Side-chain replacements in a minibinder for an ArsR family regulator

The starting design was a helical minibinder of 73 residues, set against an ArsR family transcriptional regulator from an unclassified Halorubrum. All complexes described here were modeled, and all binding outcomes are predictions drawn from those models, not measurements.

Target sequence: MMGSDPDIETWIEHTSPFERVWSVIQPASEPRSANWVASEAVVAEETAQTHLDQLVEVGVLVADTDTDPITYTTDPIYQRFQTIRELLAEHDRDGLEQLKADLQAQISAWQAQYGVNSPAALREQATTEPDSEKTSSLRRTAADWELVEYRVTVVDQVLRNYDTYRSAVSP

Starting binder sequence: MRPLVRLALRVLEKMQRRGDRDRLYRLALRAIYSIPRGFFHLREAARALERAYEEDDPASYRRAERKIRALGR

The predicted pose of the binder on its target:
């Protein structure tokens, strides 16, 4: 079935084996083995293993060698640096200040809407909700809120070090 | 536009119309993460796609479409 799907064939046609491995492991919600990655990326297991190990070597992924089989996840340090570069590419200092204000306004709106101060408190509210669709909606909102809080943290870091970071990317 | 953006949009459209939505959702997700964009932008498009998959209503599909199209800029 998978081998005769024209949409999957289009995906394969416009990607390299490396790009498919990266596209599969990058969003993975939990650590994944090379075998799992190979199946999802439509590559040989040895090919997936080689690319995953190379991504660990250059600091993009972290391997857990205490599991059997070995599992891989994205390195949160790498993800933070990519976010910093993205922010500097899209904003100057004034733009970052405005972005921070907008993100904080979103957090304030969630706090007011749900009467809670944090995404953890919102997740706790979801555990007492009897409607399964409302429970799912609250959990999704908590996840969005966590991402916004993370982005505020990174924006603050960039603003605190703006001249240093700007010099590094724009001599 | 970009072939992978076009693929993601085509799969999103099929998700709205067809009954094998889980397979199409997972394919759209793989297409999105194959696009050379920053982590935050990919994550935002992926979350809009997830909401469309779970809520299955016209507004959520339009939001996902907008986020995916934005990846082509």
């Amino acid at each position: 079935m998978m081998g005769s799907d024209p949409d999957i064939e289009t995906w394969i046609e416009h990607t390299s084996p490396f790009e498919r491995v990266w596209s599969v492991i990058q969003p993975a919600s939990e650590p994944r083995s090379a075998n799992w990655v190979a199946s999802e990326a439509v590559v040989a297991e040895e090919t997936a293993q080689t690319h995953l190990d190379q991504l660990v070597e250059v600091g993009v992924l972290v391997a857990d060698t205490d599991t059997d089989p070995i599992t891989y996840t994205t390195d949160p340090i790498y993800q933070r640096f990519q976010t910093i570069r993205e922010l500097l590419a899209e904003h100057d200092r004034d733009g970052l200040e405005q972005l921070k204000a907008d993100l904080q306004a979103q957090i304030s709106a969630w706090q007011a809407q749900y009467g809670v101060n944090s995404p953890a408190a919102l997740r706790e509210q979801a555990t007492t909700e009897p409607d399964s669709e409302k429970t799912s909606s609250l959990r999704r909102t908590a996840a969005d809120w966590e991402l916004v809080e993370y982005r505020v943290t990174v924006v603050d870091q960039v603003l605190r070090n703006y001249d240093t970071y700007r010099s590094a990317v724009s001599p | 536009m970009r072939p992978l953006v076009r693929l993601a949009l085509r799969v999103l459209e099929k998700m709205q119309r067809r009954g094998d939505r889980d397979r199409l959702y997972r394919l759209a997700l793989r297409a999105i993460y194959s696009i050379p964009r920053g982590f935050f932008h990919l994550r935002e498009a992926a979350r809009a796609l997830e909401r469309a998959y779970e809520e299955d209503d016209p507004a959520s599909y339009r939001r996902a479409e907008r986020k995916i199209r934005a990846l082509g800029r």

The binder's first helix lay along target Asp7, Trp11 and His14. Its second crossed Trp11 and the stretch from Ser23 to Pro27. Its third brought aromatic side chains to target Gln79 and Arg151, then ran past Arg140 and Asp144 with a row of charged residues. Each candidate below carried replacements in the binder and was compared with the incumbent, the best design up to that point.

The first candidate, F39Y in the third helix, was predicted to be tolerated. Phe39 had rested against target Gln79, whereas the tyrosine made a backbone hydrogen bond to target Glu86. The added hydroxyl brought no evident benefit, and the starting design remained the incumbent.

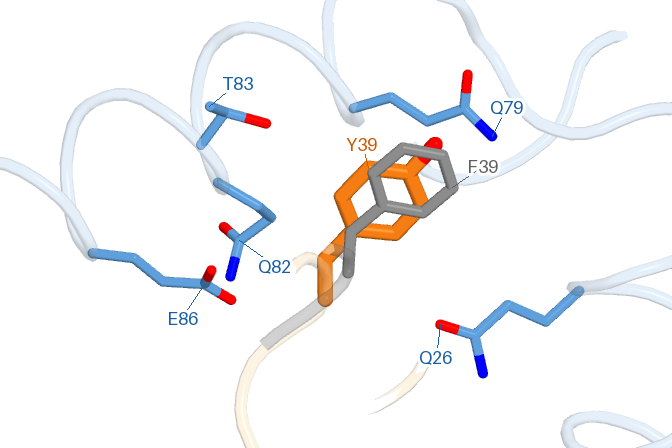
F39Y near target Gln79 and Glu86, with the old side chain in gray, the new one in orange and target residues in blue. Dashes in these pictures mark polar contacts in a single prediction; the text counts only contacts that most of the models share.

R23K and S34Y, both in the second helix, were together predicted to be severely damaging. Arg23 had formed a salt bridge with target Asp5, and Ser34 a hydrogen bond with target Trp11. The candidate could not be placed reliably on the target, so its contacts were unknown. A tyrosine may have been too bulky for the serine's space, but neither replacement was tested alone.

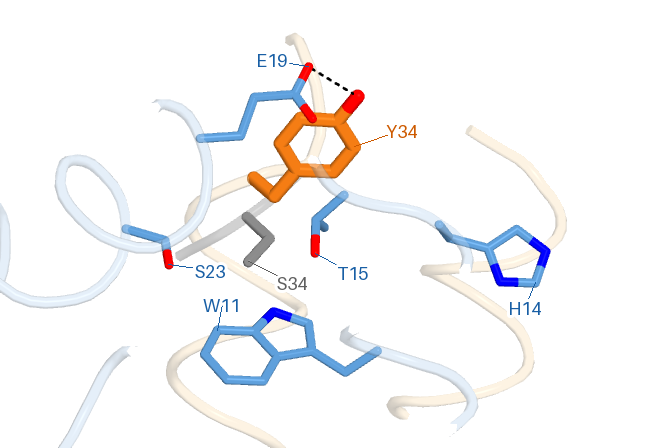
S34Y with target Trp11, His14 and Ser23.

R30Y, in the second helix, was expected to leave affinity about the same. Arg30 had lain against target Trp11 and Val24 and hydrogen-bonded to the backbone of Glu40. Tyrosine, also able to offer a broad surface and a polar tip, engaged the same residues. It was not adopted.

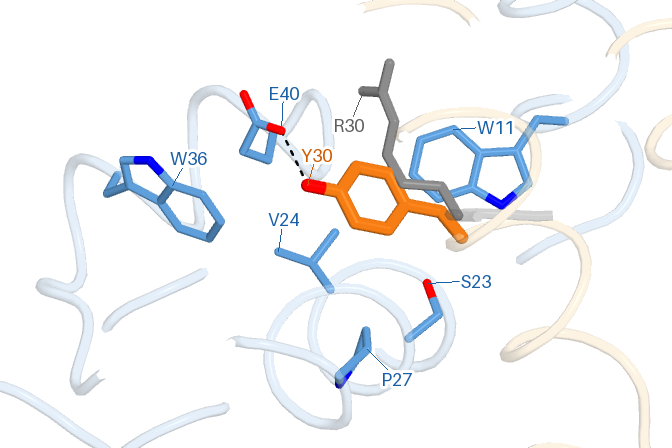
R30Y among target Trp11, Val24 and Glu40.

A large predicted loss followed Y33I, also in the second helix. Tyr33 had covered target Ser23, Gln26 and Pro27; isoleucine touched Val24 but no longer Gln26, and binder Arg30 lost its own contact with Val24. The short, branched side chain probably fitted this surface poorly, despite new contacts along the third helix.

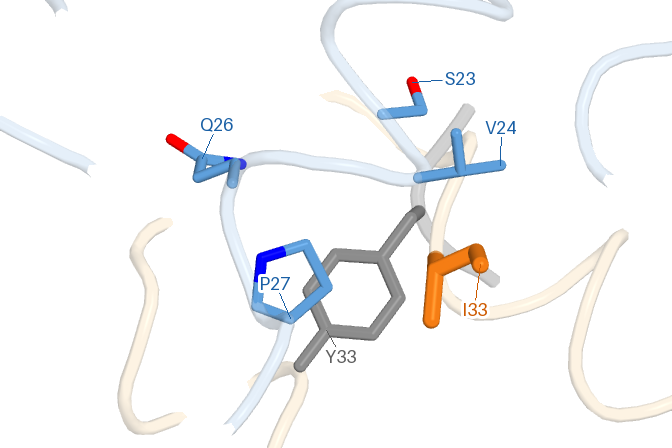
Y33I beside target Ser23, Val24, Gln26 and Pro27.

E55D, in the third helix, was predicted to be advantageous. Both acids formed a salt bridge with target Arg140, but with aspartate the binder's Phe40 and His41 also gained backbone hydrogen bonds to target Glu86. Shortening the side chain by a methylene may have let the helix settle more favorably. This candidate became the incumbent.

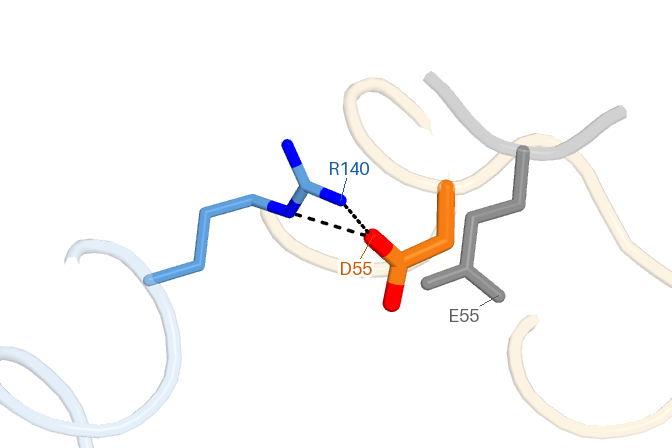
E55D opposite target Arg140.

S34G was expected to hurt. Glycine gave up the serine's hydrogen bond to target Trp11 and only grazed Ser23, while binder Leu4 lost contact with target His14. The missing hydroxyl, along with glycine's tendency to loosen helices, could explain the result. Serine stayed.

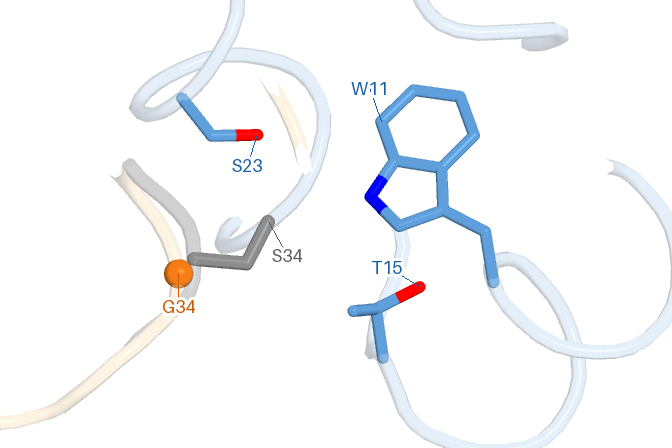
S34G near target Trp11 and Ser23.

The pair F39W and E44K, in the third helix, was expected to reduce affinity. In the incumbent, Phe39 sat among target Trp22, Gln26, Tyr78, Gln79 and Gln82; tryptophan met Tyr150 instead. Glu44 had paired with target Arg151, whereas lysine found no lasting partner, and the binder's backbone bonds to target Glu86 disappeared. The larger ring, the reversed charge or both could have been responsible.

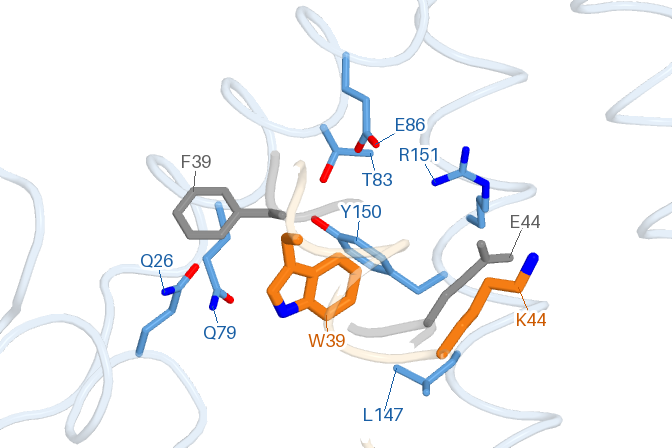
F39W and E44K with target Gln79, Glu86, Tyr150 and Arg151.

E44D gave a predicted gain. Aspartate preserved the salt bridge with target Arg151, so the contacts alone did not explain the improvement, although a shorter acid has less flexibility to surrender on binding. The new incumbent carried both E44D and E55D.

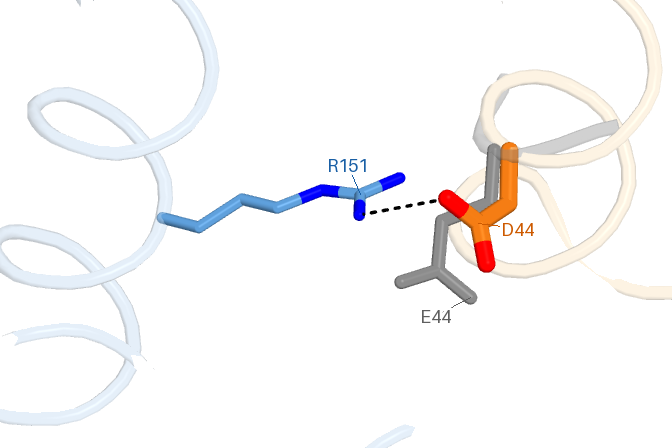
E44D opposite target Arg151.

A31L in the second helix, combined with R51K in the third, was predicted to be strongly damaging. Leucine pressed against target Trp11, which alanine had only brushed. Arg51 had bridged to target Asp144 despite lying near the like-charged Arg140, but lysine scarcely reached Asp144. Binder Arg26, Leu29 and Phe39 also lost contacts, suggesting a wider disturbance that could not be assigned to either replacement.

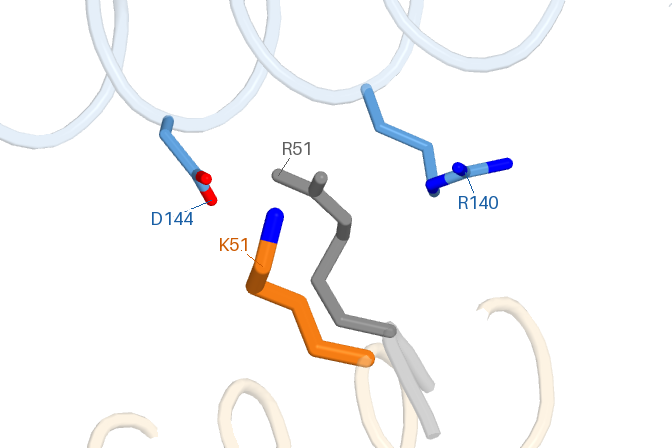
R51K with target Arg140 and Asp144.

R30Y, tried again on the current incumbent, was this time expected to hurt. Arg30 now formed a salt bridge with target Glu40, which tyrosine exchanged for a hydrogen bond while staying against Trp11 and Val24. Binder Arg37 also lost its bridge to target Glu90. The earlier tolerance may have held because Arg30 then had no charge pair to lose.

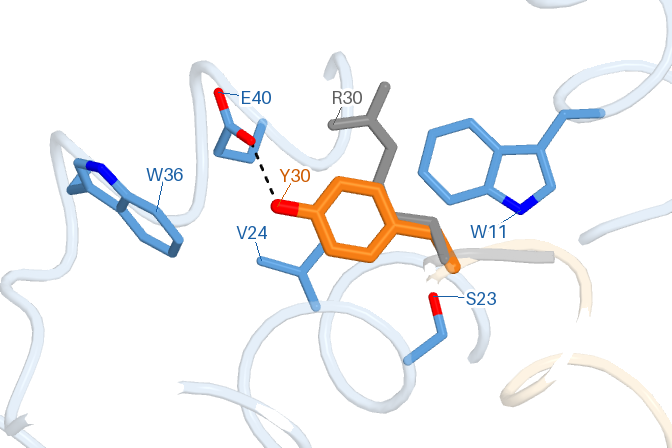
R30Y with target Trp11, Val24 and Glu40.

L7N in the first helix and F40K in the third produced a large predicted loss. Asparagine hydrogen-bonded to the backbone of target Asp7 but gave up the leucine's contact with Trp11. Phe40 had nestled against target Leu87, Leu99 and Arg151, while lysine left them and lay along Glu86 and Glu90. Each replacement put a polar group where a nonpolar one had been sheltered, a plausible cost at either site.

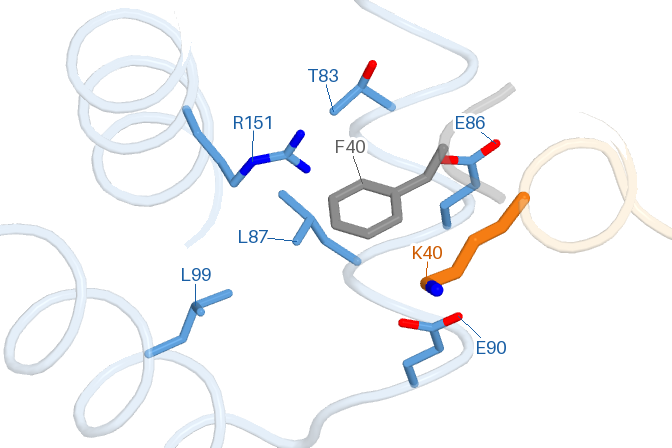
F40K among target Glu86, Leu87, Glu90, Leu99 and Arg151.

Y33M with F40W was expected to enhance affinity. Methionine, long and flexible, maintained the tyrosine's contacts with target Ser23, Gln26 and Pro27. Tryptophan kept those of phenylalanine and extended to target Thr83 and Val155, and binder Arg30 gained a backbone hydrogen bond to target Trp11. Fuller occupation of the largely nonpolar pocket was a likely contribution, though the replacements were not separated. Both passed into the new incumbent.

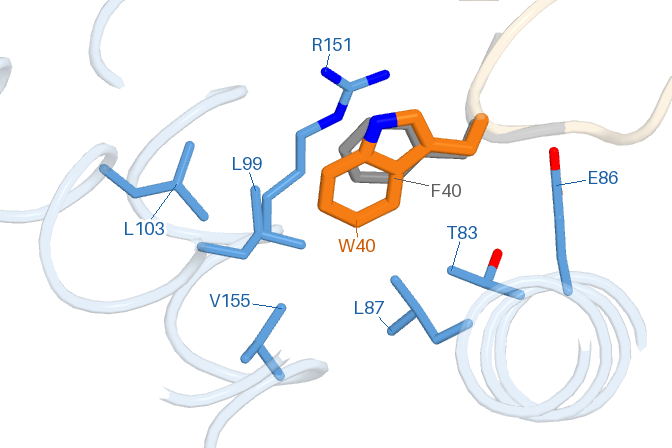
F40W among target Thr83, Leu87, Leu99, Arg151 and Val155.

A31I was predicted to be tolerated. Isoleucine made fuller contact with target Trp11 than alanine had, but binder Leu27 lost touch with target Asp7, and the new backbone bond from Arg30 vanished. These effects may have canceled, and alanine was retained.

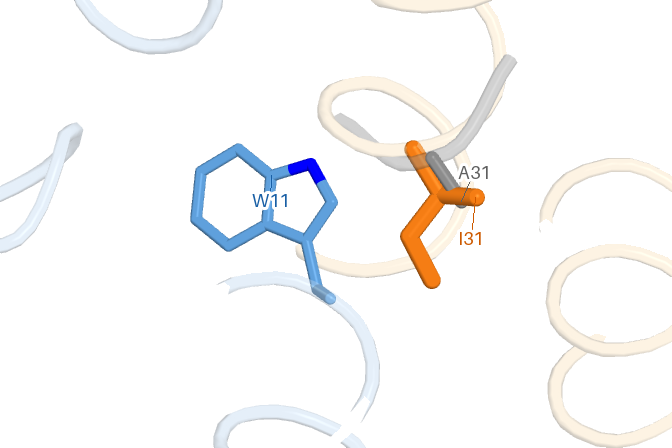
A31I beside target Trp11.

Little change in affinity was expected from R23D with R43F. Aspartate abandoned the salt bridge to target Asp5. In the third helix, Arg43 had leaned on target Leu147, whereas phenylalanine met Gln26 and Pro27, and binder Arg47 took up contact with Leu147. The interface seemed able to absorb this rearrangement, but the incumbent stood.

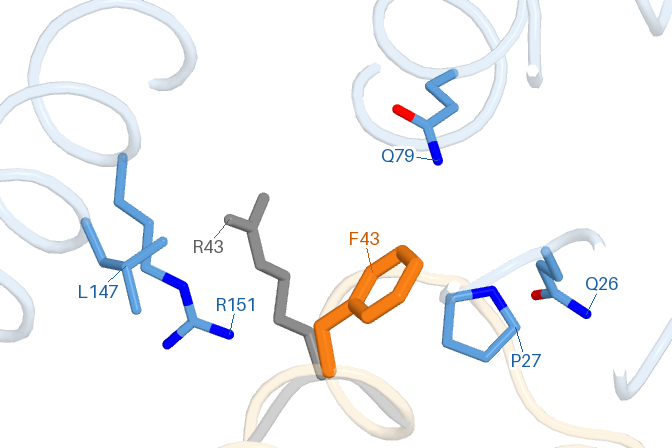
R43F with target Gln26, Pro27 and Leu147.

A31M was expected to reduce affinity sharply. Methionine reached past the alanine's slight contact with target Trp11 to touch Asp7 as well. Meanwhile binder Leu29 lost target Pro27, Phe39 lost Trp22, and Arg30 lost its backbone bond to Trp11. The first two losses had also appeared in the candidate containing A31L, but not with isoleucine, suggesting that side chains bulky farther from the backbone shifted the binder.

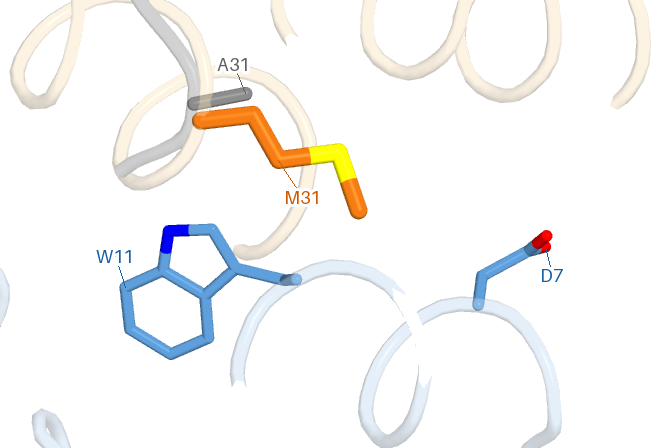
A31M beside target Asp7 and Trp11.

M33Q, together with G38H in the loop before the third helix, was predicted to be highly damaging. Glutamine kept contact with target Pro27 but let go of Ser23 and Gln26. Histidine lay against target Glu86, which glycine had hardly reached, and binder Arg26 and Leu29 lost their partners. Either a polar amide at position 33 or the loss of a flexible loop glycine might have unsettled the second helix.

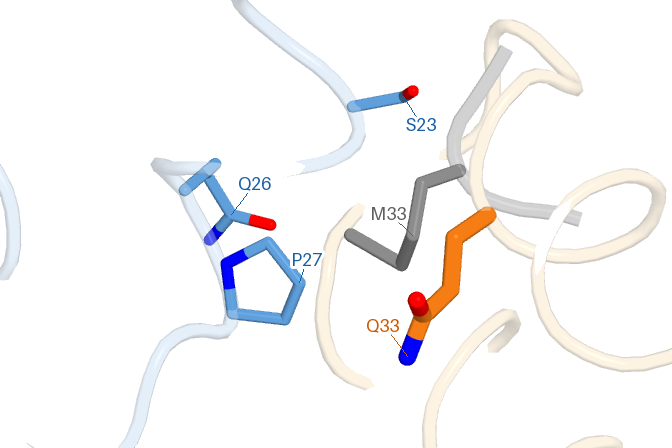
M33Q near target Ser23, Gln26 and Pro27.

R23H was expected neither to help nor to hurt. Histidine made no persistent contact in place of the salt bridge to target Asp5, which suggested that this bridge contributed little. The incumbent was kept.

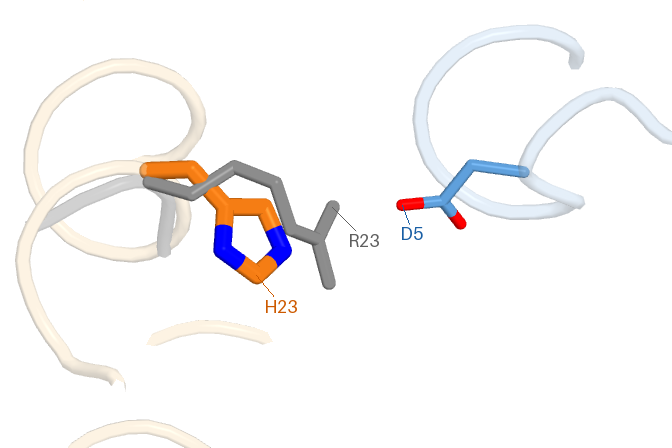
R23H near target Asp5.

R23N with L29V, both in the second helix, was likewise predicted to be tolerated. Asparagine also lacked the bridge to target Asp5, and the shorter valine only skimmed target Pro27, on which leucine had rested. Neither contact appeared essential, and neither replacement was adopted.

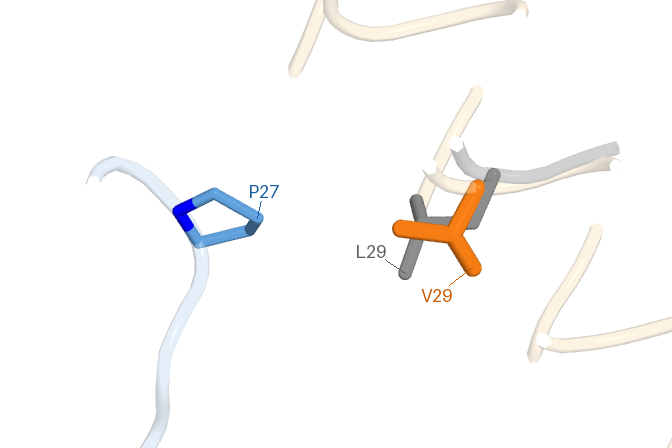
L29V beside target Pro27.

The best design overall carried Y33M, F40W, E44D and E55D. It showed a large predicted gain over the start, with a confidently modeled interface.

Final binder sequence: MRPLVRLALRVLEKMQRRGDRDRLYRLALRAIMSIPRGFWHLRDAARALERAYEDDDPASYRRAERKIRALGR

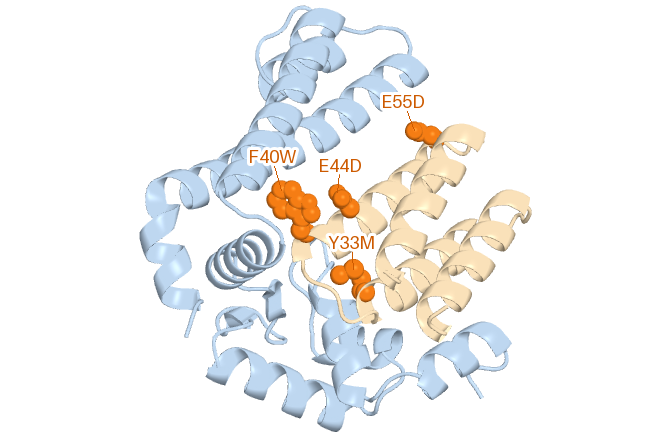
The final complex, with the target in pale blue, the binder in pale orange and the side chains that differ from the start as orange spheres.

For this target, the predictions favored a large aromatic at binder position 40, in the pocket lined by target Leu87, Leu99 and Val155, with phenylalanine beside it at 39. They favored short acids at 44 and 55, facing target Arg151 and Arg140. Around target Trp11, the preferred binder residues were leucine at 7, arginine at 30, which also paired with target Glu40, and a small hydrogen-bonding serine at 34. Position 33 suited methionine or tyrosine, spanning target Ser23, Gln26 and Pro27, while position 23 was largely permissive.

The clearest replacements to avoid were isoleucine at 33, methionine at 31 and glycine at 34. Lysine at 40, 44 or 51, asparagine at 7, leucine at 31, glutamine at 33, tyrosine at 34, histidine at 38 and tryptophan at 39 were also suspect, though each was seen only as part of a pair. An added contact was not enough for a predicted gain when neighboring contacts were lost.